Scientist: The target is a non-specific lipid-transfer protein from Rosaceae: MGPANGITCQEALMTLMPCEPYLVGSGPGSPAVPCCAGVQTLVSEATSPEIRRNLCECLKTAAAGMKIDPGRLTAIPEYCKVSVPVPLDPNVDCSNLCSQLRSS

The starting binder is an antibody Fv: VH: QVQLQQSGAELMNPGASVKISCKSTGYTSNKGFVEWVKQRPGHGLEWMGEIFLGIGLTNHNEKFKGKAIFTADASSNTAYMELSSLTSEDSAVYYCARPKSIYTLELAYWGQGTLVTVSA VL: DVLMTQTPLSLPVSLGDQASISCRSSQTVYKFLGFYLLEWYLQKPGQSPKLLIYKASNRHSGVPDRVSGSGSGTDFTLKISRVEAEDLGVYYCFQRRGKRRTFGGGTKLEIK

In silico complex, binder last:
């Protein structure tokens, strides 16, 4: 059971911590099982456009402090077998996500 | 080592506003959360809210919406809390606190506290 | 809101005693990634609070083994197996549920 206002930025970052070595190129050539499990959890918790927008802002801000490999980032949906409801782009405009997402 | 240095004590008149600062040194990132805690004598600790440095994303305890405003200057790793329309109930020590990283929740680092006294 | 009730409010002890502090939540404490988001803090006289326990039972770095946390659901306990002078002060439990984060009222551990 999540919090009343959905998953918070702090909780989302904690969940995705195992993805960092893959995303910054210091780890294996594919996302580890805990990374993919975290992505699946986050997608399942992102149940409303408001939650998705807040998570988008959160993750974009956190990513700005990292040297993320864009190719690794965009490969996550295929490797992890998950449908990610937002564009995986560090420059995404989070304000438009609610109009783009119908499949979550 | 990590230090959260808060601004000094304030003696304030009712109805005024005060702005408290919390500067992090030795912290590993210029991003991350600063959380604010109020301690009024006889009332224990109260969580007031938080700010994520960088984009200024904030969350409030509902009790403190309209009383506290959180801002930050990420380039100097400094968070601020402004208290408005001060009353004697705002007389307290105010702490800032931070987790070890953006990946943890528990408050590992605490500022020394800032005493705000509002004259009756 | 989630109300956190600590008992006792004051716990007088002799050095070397075992101490047990209760924290009861009005709602099941949020369980996230398999862990209860329940923390314990100690505030010694004249000092800032300091972290002792997180995720209900994990000791923070530097916290001695005589301090332990346990519990589930709505009922959590902090135990000190042999009280030393450095353990005296006010203990607070703290729950995290998104934006609804609540300290308990505090338990003062003091000498008889």
């Amino acid at each position: 059971m999540g919090p009343a206002n959905g998953i918070t930025c702090q909780e989302a970052l904690m969940t995705l911590m195992p993805c960092e070595p893959y995303l910054v190129g210091s780890g294996p050539g594919s996302p580890a099982v805990p990374c993919c499990a975290g992505v699946q959890t986050l997608v399942s918790e992102a149940t409303s456009p408001e939650i998705r927008r807040n998570l988008c802002e959160c993750l974009k801000t956190a990513a700005a402090g990292m040297k993320i490999d864009p190719g690794r980032l965009t490969a996550i949906p295929e490797y992890c077998k998950v449908s990610v409801p937002v564009p995986l782009d560090p420059n995404v405009d989070c304000s438009n996500l609610c109009s783009q997402l119908r499949s979550s | 080592q990590v230090q959260l240095q808060q601004s000094g004590a304030e003696l304030m008149n009712p109805g005024a506003s005060v702005k408290i600062s919390c500067k992090s040194t030795g912290y590993t990132s210029n991003k991350g959360f600063v959380e604010w805690v109020k301690q009024r004598p006889g009332h224990g600790l109260e969580w007031m809210g938080e700010i994520f440095l960088g984009i200024g994303l904030t969350n409030h305890n509902e009790k403190f919406k309209g009383k506290a405003i959180f801002t930050a200057d990420a380039s100097s790793n400094t968070a601020y809390m402004e208290l408005s329309s001060l009353t004697s109930e705002d007389s307290a020590v105010y702490y800032c606190a931070r987790p070890k990283s953006i990946y943890t929740l528990e408050l590992a680092y605490w500022g020394q506290g800032t005493l705000v006294t509002v004259s009756a | 809101d989630v109300l956190m009730t600590q008992t006792p409010l004051s716990l007088p002890v002799s050095l070397g005693d075992q101490a047990s502090i209760s924290c009861r939540s009005s709602q099941t404490v949020y369980k996230f990634l398999g862990f209860y988001l329940l923390e314990w803090y100690l505030q010694k006289p004249g000092q800032s609070p300091k972290l002792l326990i997180y995720k209900a039972s994990n000791r923070h770095s530097g916290v001695p083994d005589r301090v332990s946390g346990s519990g589930s659901g709505t009922d959590f306990t902090l135990k000190i197996s042999r009280v030393e002078a450095e353990d005296l002060g006010v203990y607070y439990c703290f729950q995290r549920r998104g934006k609804r984060r609540t300290f308990g009222g505090g338990t003062k551990l003091e000498i008889k």

Where do they meet?

Colleague: Mainly along the target's helical stretch from C9 to E20, plus its N-terminal loop and a helical patch around E57 and T61. The heavy chain, HC, covers C9, Q10, L13 and that patch, while the light chain, LC, faces the N-terminus, E11 and M14. Numbering is sequential along each chain, and residues without a chain label are the target's. All structures and effects here come from a prediction model, so real binding may differ.

Scientist: Call the best design so far the parent. What does HC F52Y do to it?

Colleague: Predicted affinity is about the same, so the parent stays. The phenylalanine in CDR-H2 rests against C9 and T61. Tyrosine keeps both and also touches C58, but its hydroxyl finds no hydrogen-bond partner on the target. Either ring seems to serve.

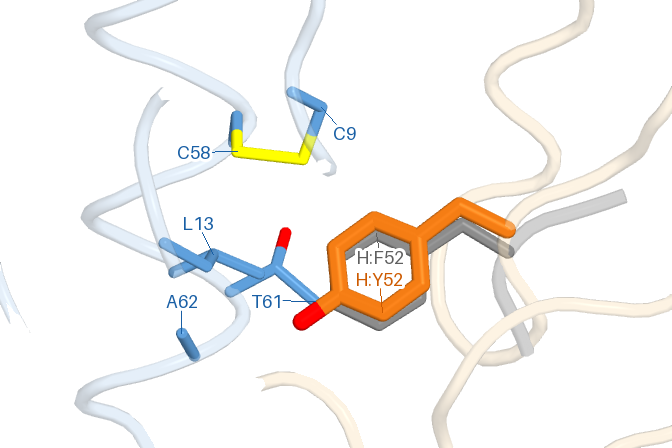
HC F52Y near C9, C58 and T61, with the old side chain gray, the new one orange and target residues blue. These views use one predicted model apiece and draw its polar contacts as dashes; a bond that most other predictions lack is treated as absent in the text.

Scientist: And LC Y30R, in CDR-L1?

Colleague: The predicted effect is positive, and this mutant becomes the parent. Tyrosine lies against M1, G2 and P3, whereas arginine forms a salt bridge with E11. Pairing with that acid is probably worth more than covering the N-terminal loop, even though LC L33 loses touch with M14.

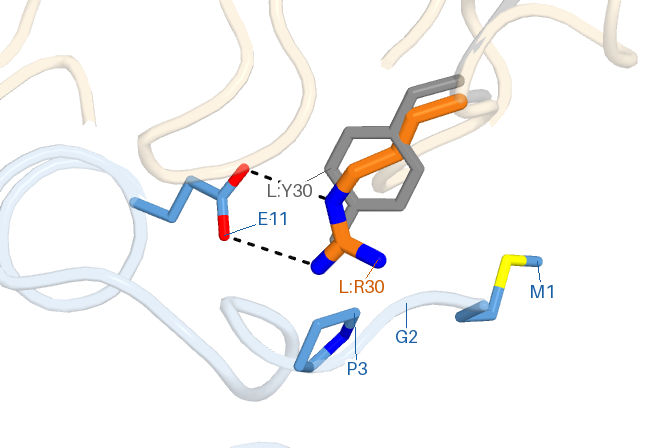
LC Y30R with the target's M1, G2, P3 and E11.

Scientist: What about LC L33I in the same loop?

Colleague: Predicted affinity is higher, so the substitution carries forward. Leucine now touches T15, while isoleucine, branched closer to the backbone, meets M14. LC R30 also gains a salt bridge with E45, and LC F32 reaches T15 and E45. The benefit may come from how the whole loop settles.

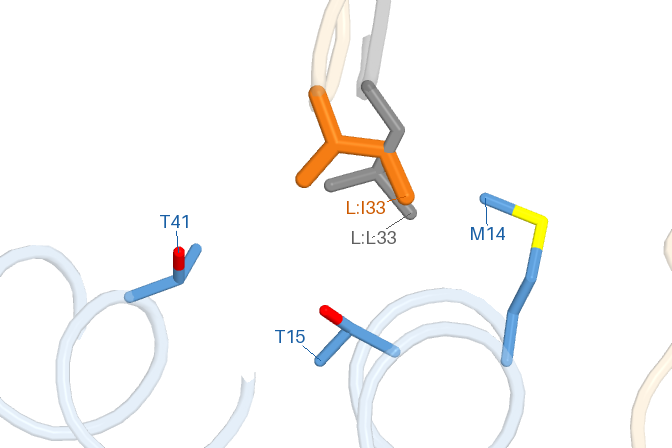
LC L33I beside M14, T15 and T41.

Scientist: How does HC E35R fare?

Colleague: It has a negative predicted effect and is dropped. This CDR-H1 glutamate hydrogen-bonds to Q10, but arginine only grazes it, and LC F32 loses E45. A carboxylate can accept a hydrogen bond from the glutamine amide; the longer, positive arginine cannot play that role, which likely explains the loss.

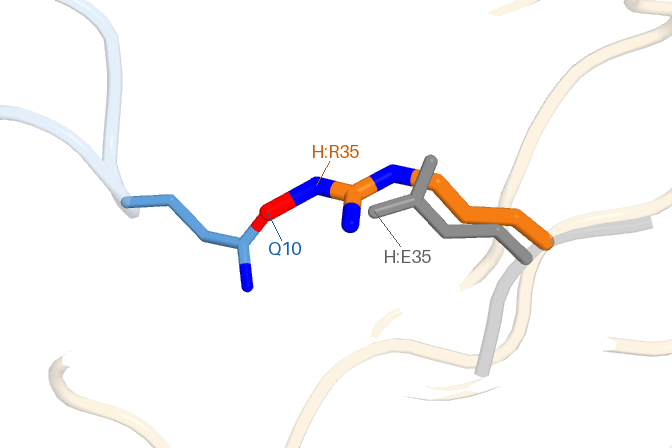
HC E35R next to the target's Q10.

Scientist: What happens with LC F32L?

Colleague: We get higher predicted affinity and a new parent. Phenylalanine spreads across I7, E11, M14, T15, T41 and E45, and leucine keeps just E11 and M14. Elsewhere, HC F33 and HC I102 pick up L13 and LC I33 picks up T15, while HC K31 loses A64 and HC E50 loses its hydrogen bond to Q10. The smaller side chain may let its neighbors sit better against the helix.

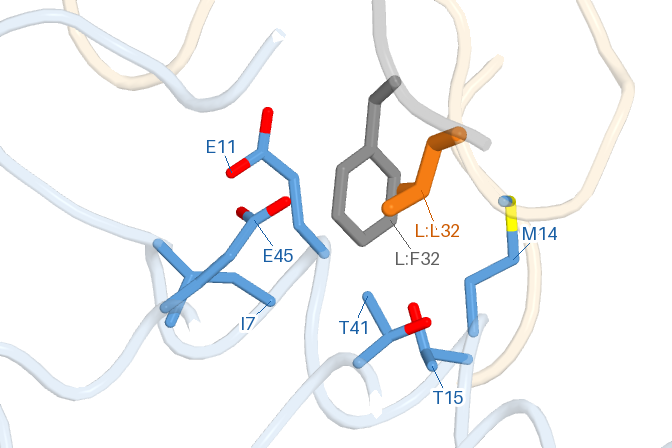
LC F32L among I7, E11, M14, T15, T41 and E45.

Scientist: And LC I33F?

Colleague: Predicted affinity is far lower, so isoleucine stays. It sits against M14 and T15, whereas phenylalanine leaves both for P18, P34, A37 and G38. I infer that the ring is too bulky for the original spot, and that the surface it reaches instead is a poor replacement.

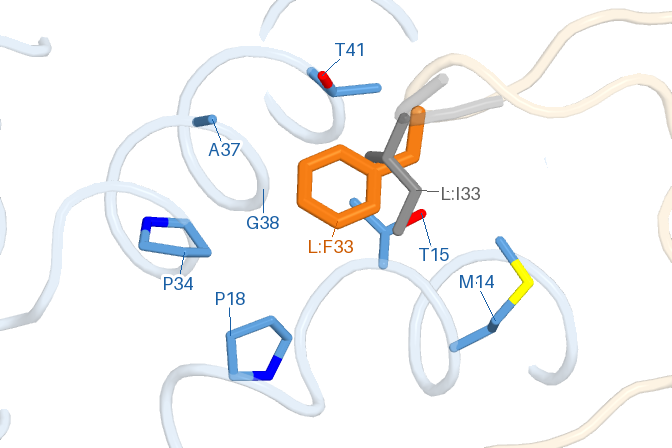
LC I33F with M14, T15, P18, P34, A37 and G38.

Scientist: What comes of the pair HC F33V/LC L32K?

Colleague: The predicted effect is strongly negative, and neither is kept. The CDR-H1 phenylalanine covers C9, Q10 and L13, but valine hardly reaches even Q10. Lysine retains M14 and trades E11 for a salt bridge with E45. Among other shifts, HC F52 exchanges C58 for L13, HC I55 loses E57 and LC I33 loses M14. Removing the ring could leave a gap, though either substitution might be responsible.

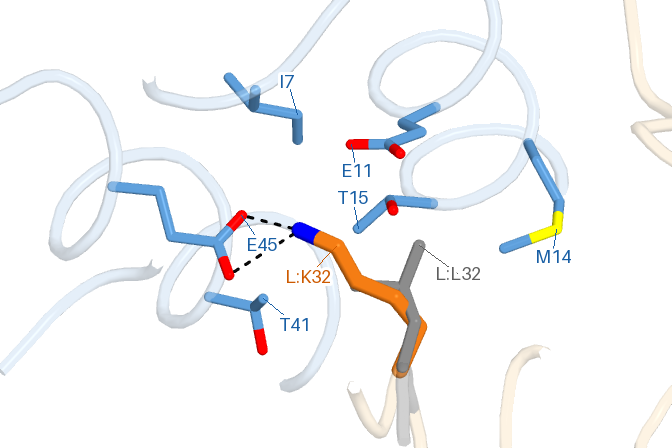
LC L32K near E11, M14 and E45.

Scientist: What does HC I55S do in CDR-H2?

Colleague: It gives higher predicted affinity and joins the parent. Isoleucine touches E57, C58 and T61, and serine only T61. Meanwhile HC K31 gains hydrogen bonds to the backbone of A62 and A64, and HC F52 reaches L13. A small polar residue may suit the neighborhood of charged E57 and let the nearby loops settle closer.

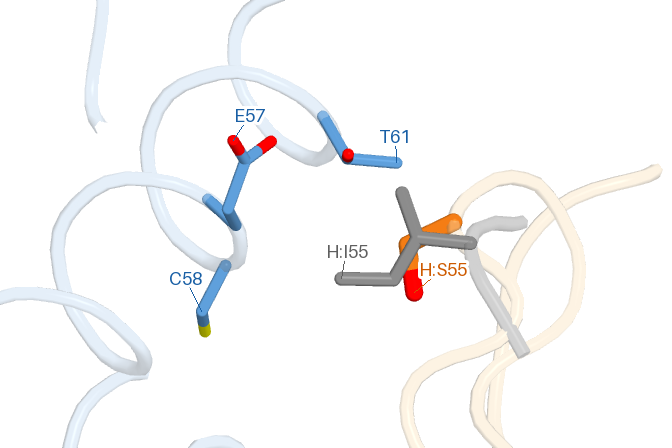
HC I55S alongside E57, C58 and T61.

Scientist: How about HC F33W?

Colleague: Predicted affinity is lower, and phenylalanine remains. Tryptophan holds C9 and Q10 but loses L13. HC F52 also comes away from C9, L13 and C58, while LC I33 gains T41. The larger ring probably disturbs the way HC F33 and HC F52 share this hydrophobic patch.

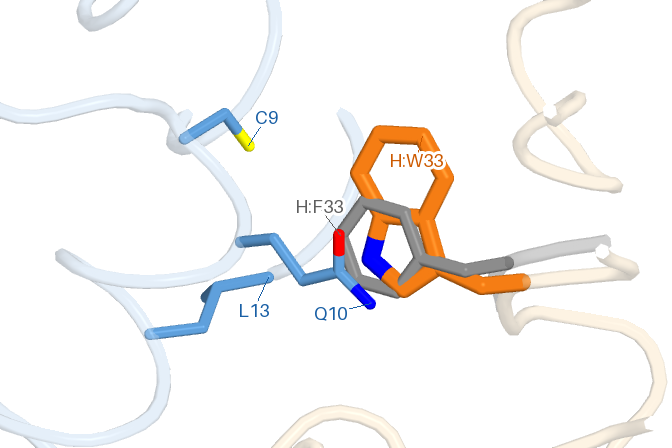
HC F33W with C9, Q10 and L13.

Scientist: And HC K31I/LC I33A together?

Colleague: Their predicted effect is positive, so both carry forward. The CDR-H1 lysine hydrogen-bonds to the backbone of T61, A62 and A64; isoleucine gives up those bonds and simply leans on T61. Alanine loses T15 and only brushes M14, but LC L37 now meets M14 and HC L57 meets N54. Those new contacts may compensate, though neither substitution can be credited alone.

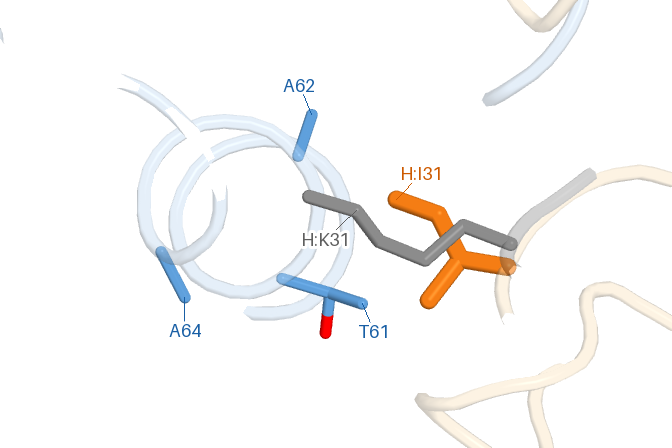
HC K31I near T61, A62 and A64.

Scientist: What about LC R97L, in CDR-L3?

Colleague: The predicted effect is neutral, and arginine stays. It hydrogen-bonds to the backbone of G2 and touches P3, while leucine keeps only P3. That bond seems to add little, perhaps because a chain end is mobile and exposed to water.

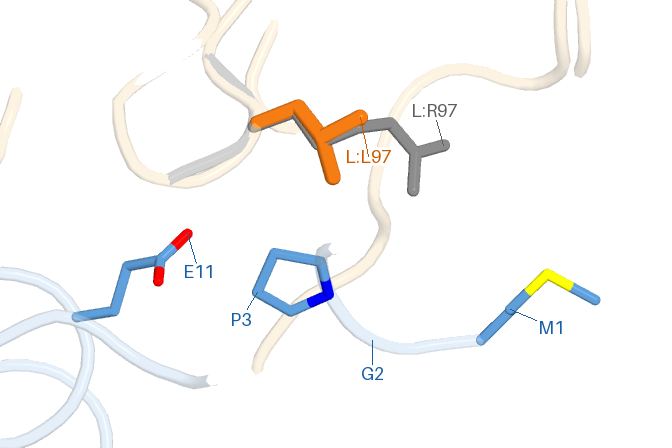
LC R97L with M1, G2, P3 and E11.

Scientist: How does HC F33G/LC R101H turn out?

Colleague: This mutant has lower predicted affinity and is set aside. Glycine replaces the ring's contacts at C9, Q10 and L13 with a backbone hydrogen bond to Q10. In CDR-L3, histidine loses the arginine's hydrogen bond to Q10 and just skims E11. The backbones of HC S101 and HC I102 also bond to Q10, but HC E35 no longer does, and HC L57 loses C9. The new bonds apparently fall short of what is lost, although the two substitutions cannot be separated.

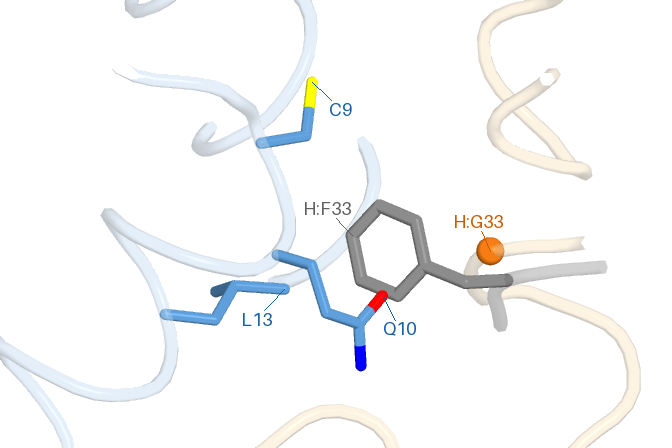
HC F33G beside C9, Q10 and L13.

Scientist: And HC L105P, in CDR-H3?

Colleague: Predicted affinity is essentially unchanged, so the parent keeps leucine. Both residues lie against Q10 and M14. Proline restricts the backbone, but the loop seems to tolerate it, and its ring offers a similar nonpolar surface.

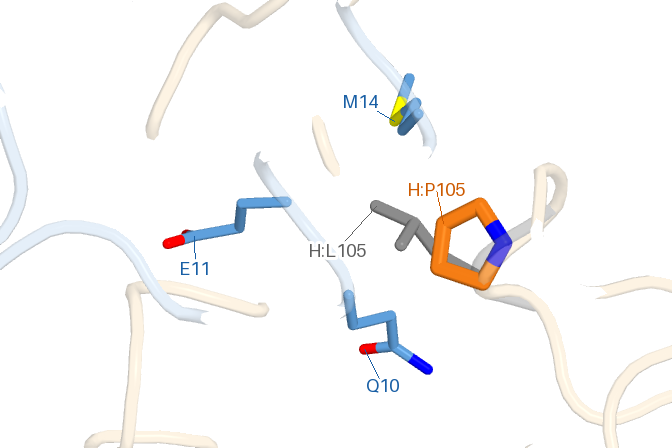
HC L105P with Q10, E11 and M14.

Scientist: What does HC E50T do?

Colleague: Its predicted effect is sharply negative, and it is discarded. This CDR-H2 glutamate makes only slight contact with Q10 in the parent. With threonine, the antibody binds in a different modelled pose, where the residue grazes M14. Direct contacts don't explain so large a loss; the glutamate may help organize the polar groups around Q10.

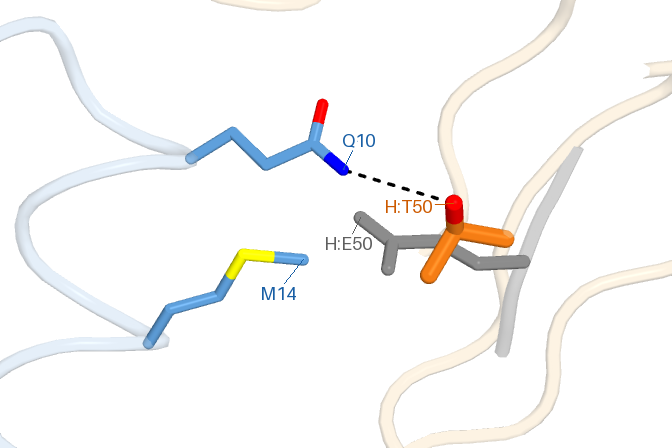
HC E50T near Q10 and M14, with the old binder laid onto the new pose.

Scientist: And HC L53A?

Colleague: Predicted affinity hardly moves, and the parent stands. Leucine in CDR-H2 scarcely reaches T61, and alanine has no consistent target contact, so there seems to be little to lose.

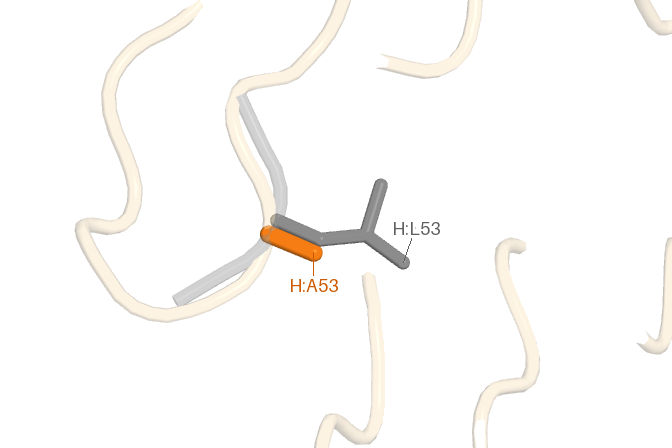
HC L53A, with no target residue close enough to be drawn.

Scientist: Which design is best overall?

Colleague: The one carrying HC K31I/I55S and LC Y30R/F32L/L33A. Its predicted affinity is far higher than the start's, and its modelled interface is confident. Its sequence is: VH: QVQLQQSGAELMNPGASVKISCKSTGYTSNIGFVEWVKQRPGHGLEWMGEIFLGSGLTNHNEKFKGKAIFTADASSNTAYMELSSLTSEDSAVYYCARPKSIYTLELAYWGQGTLVTVSA VL: DVLMTQTPLSLPVSLGDQASISCRSSQTVRKLAGFYLLEWYLQKPGQSPKLLIYKASNRHSGVPDRVSGSGSGTDFTLKISRVEAEDLGVYYCFQRRGKRRTFGGGTKLEIK

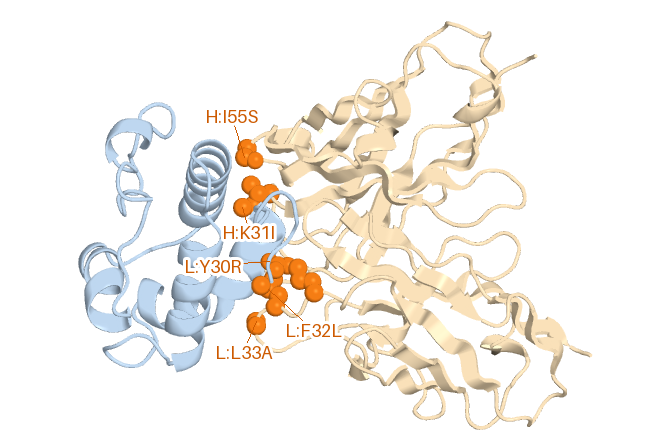
The final complex, with the target pale blue, the binder pale orange and side chains that differ from the start as orange spheres.

Scientist: So what does this target want from a binder?

Colleague: The predictions favor polar partners around Q10, with hydrophobic side chains alongside. HC E35, LC R96 and LC R101 hydrogen-bond to Q10, and HC E50 is worth keeping despite its slight contact. The patch of C9, L13, C58 and T61 suits phenylalanine at HC 33 and phenylalanine or tyrosine at HC 52, with HC L57 nearby. HC I102 and HC Y103 continue that cover along the helix, though neither is varied here. The acids E11 and E45 suit arginine at LC 30.

Smaller side chains are favored at the edges: leucine at LC 32, serine at HC 55, and isoleucine at LC 33, or alanine there when paired with HC I31. HC 53, HC 105 and LC 97 tolerate the substitutions tried. The predictions argue against phenylalanine at LC 33, tryptophan at HC 33, arginine at HC 35 and threonine at HC 50. Shrinking HC 33 also looks unfavorable, though that evidence comes only from paired substitutions.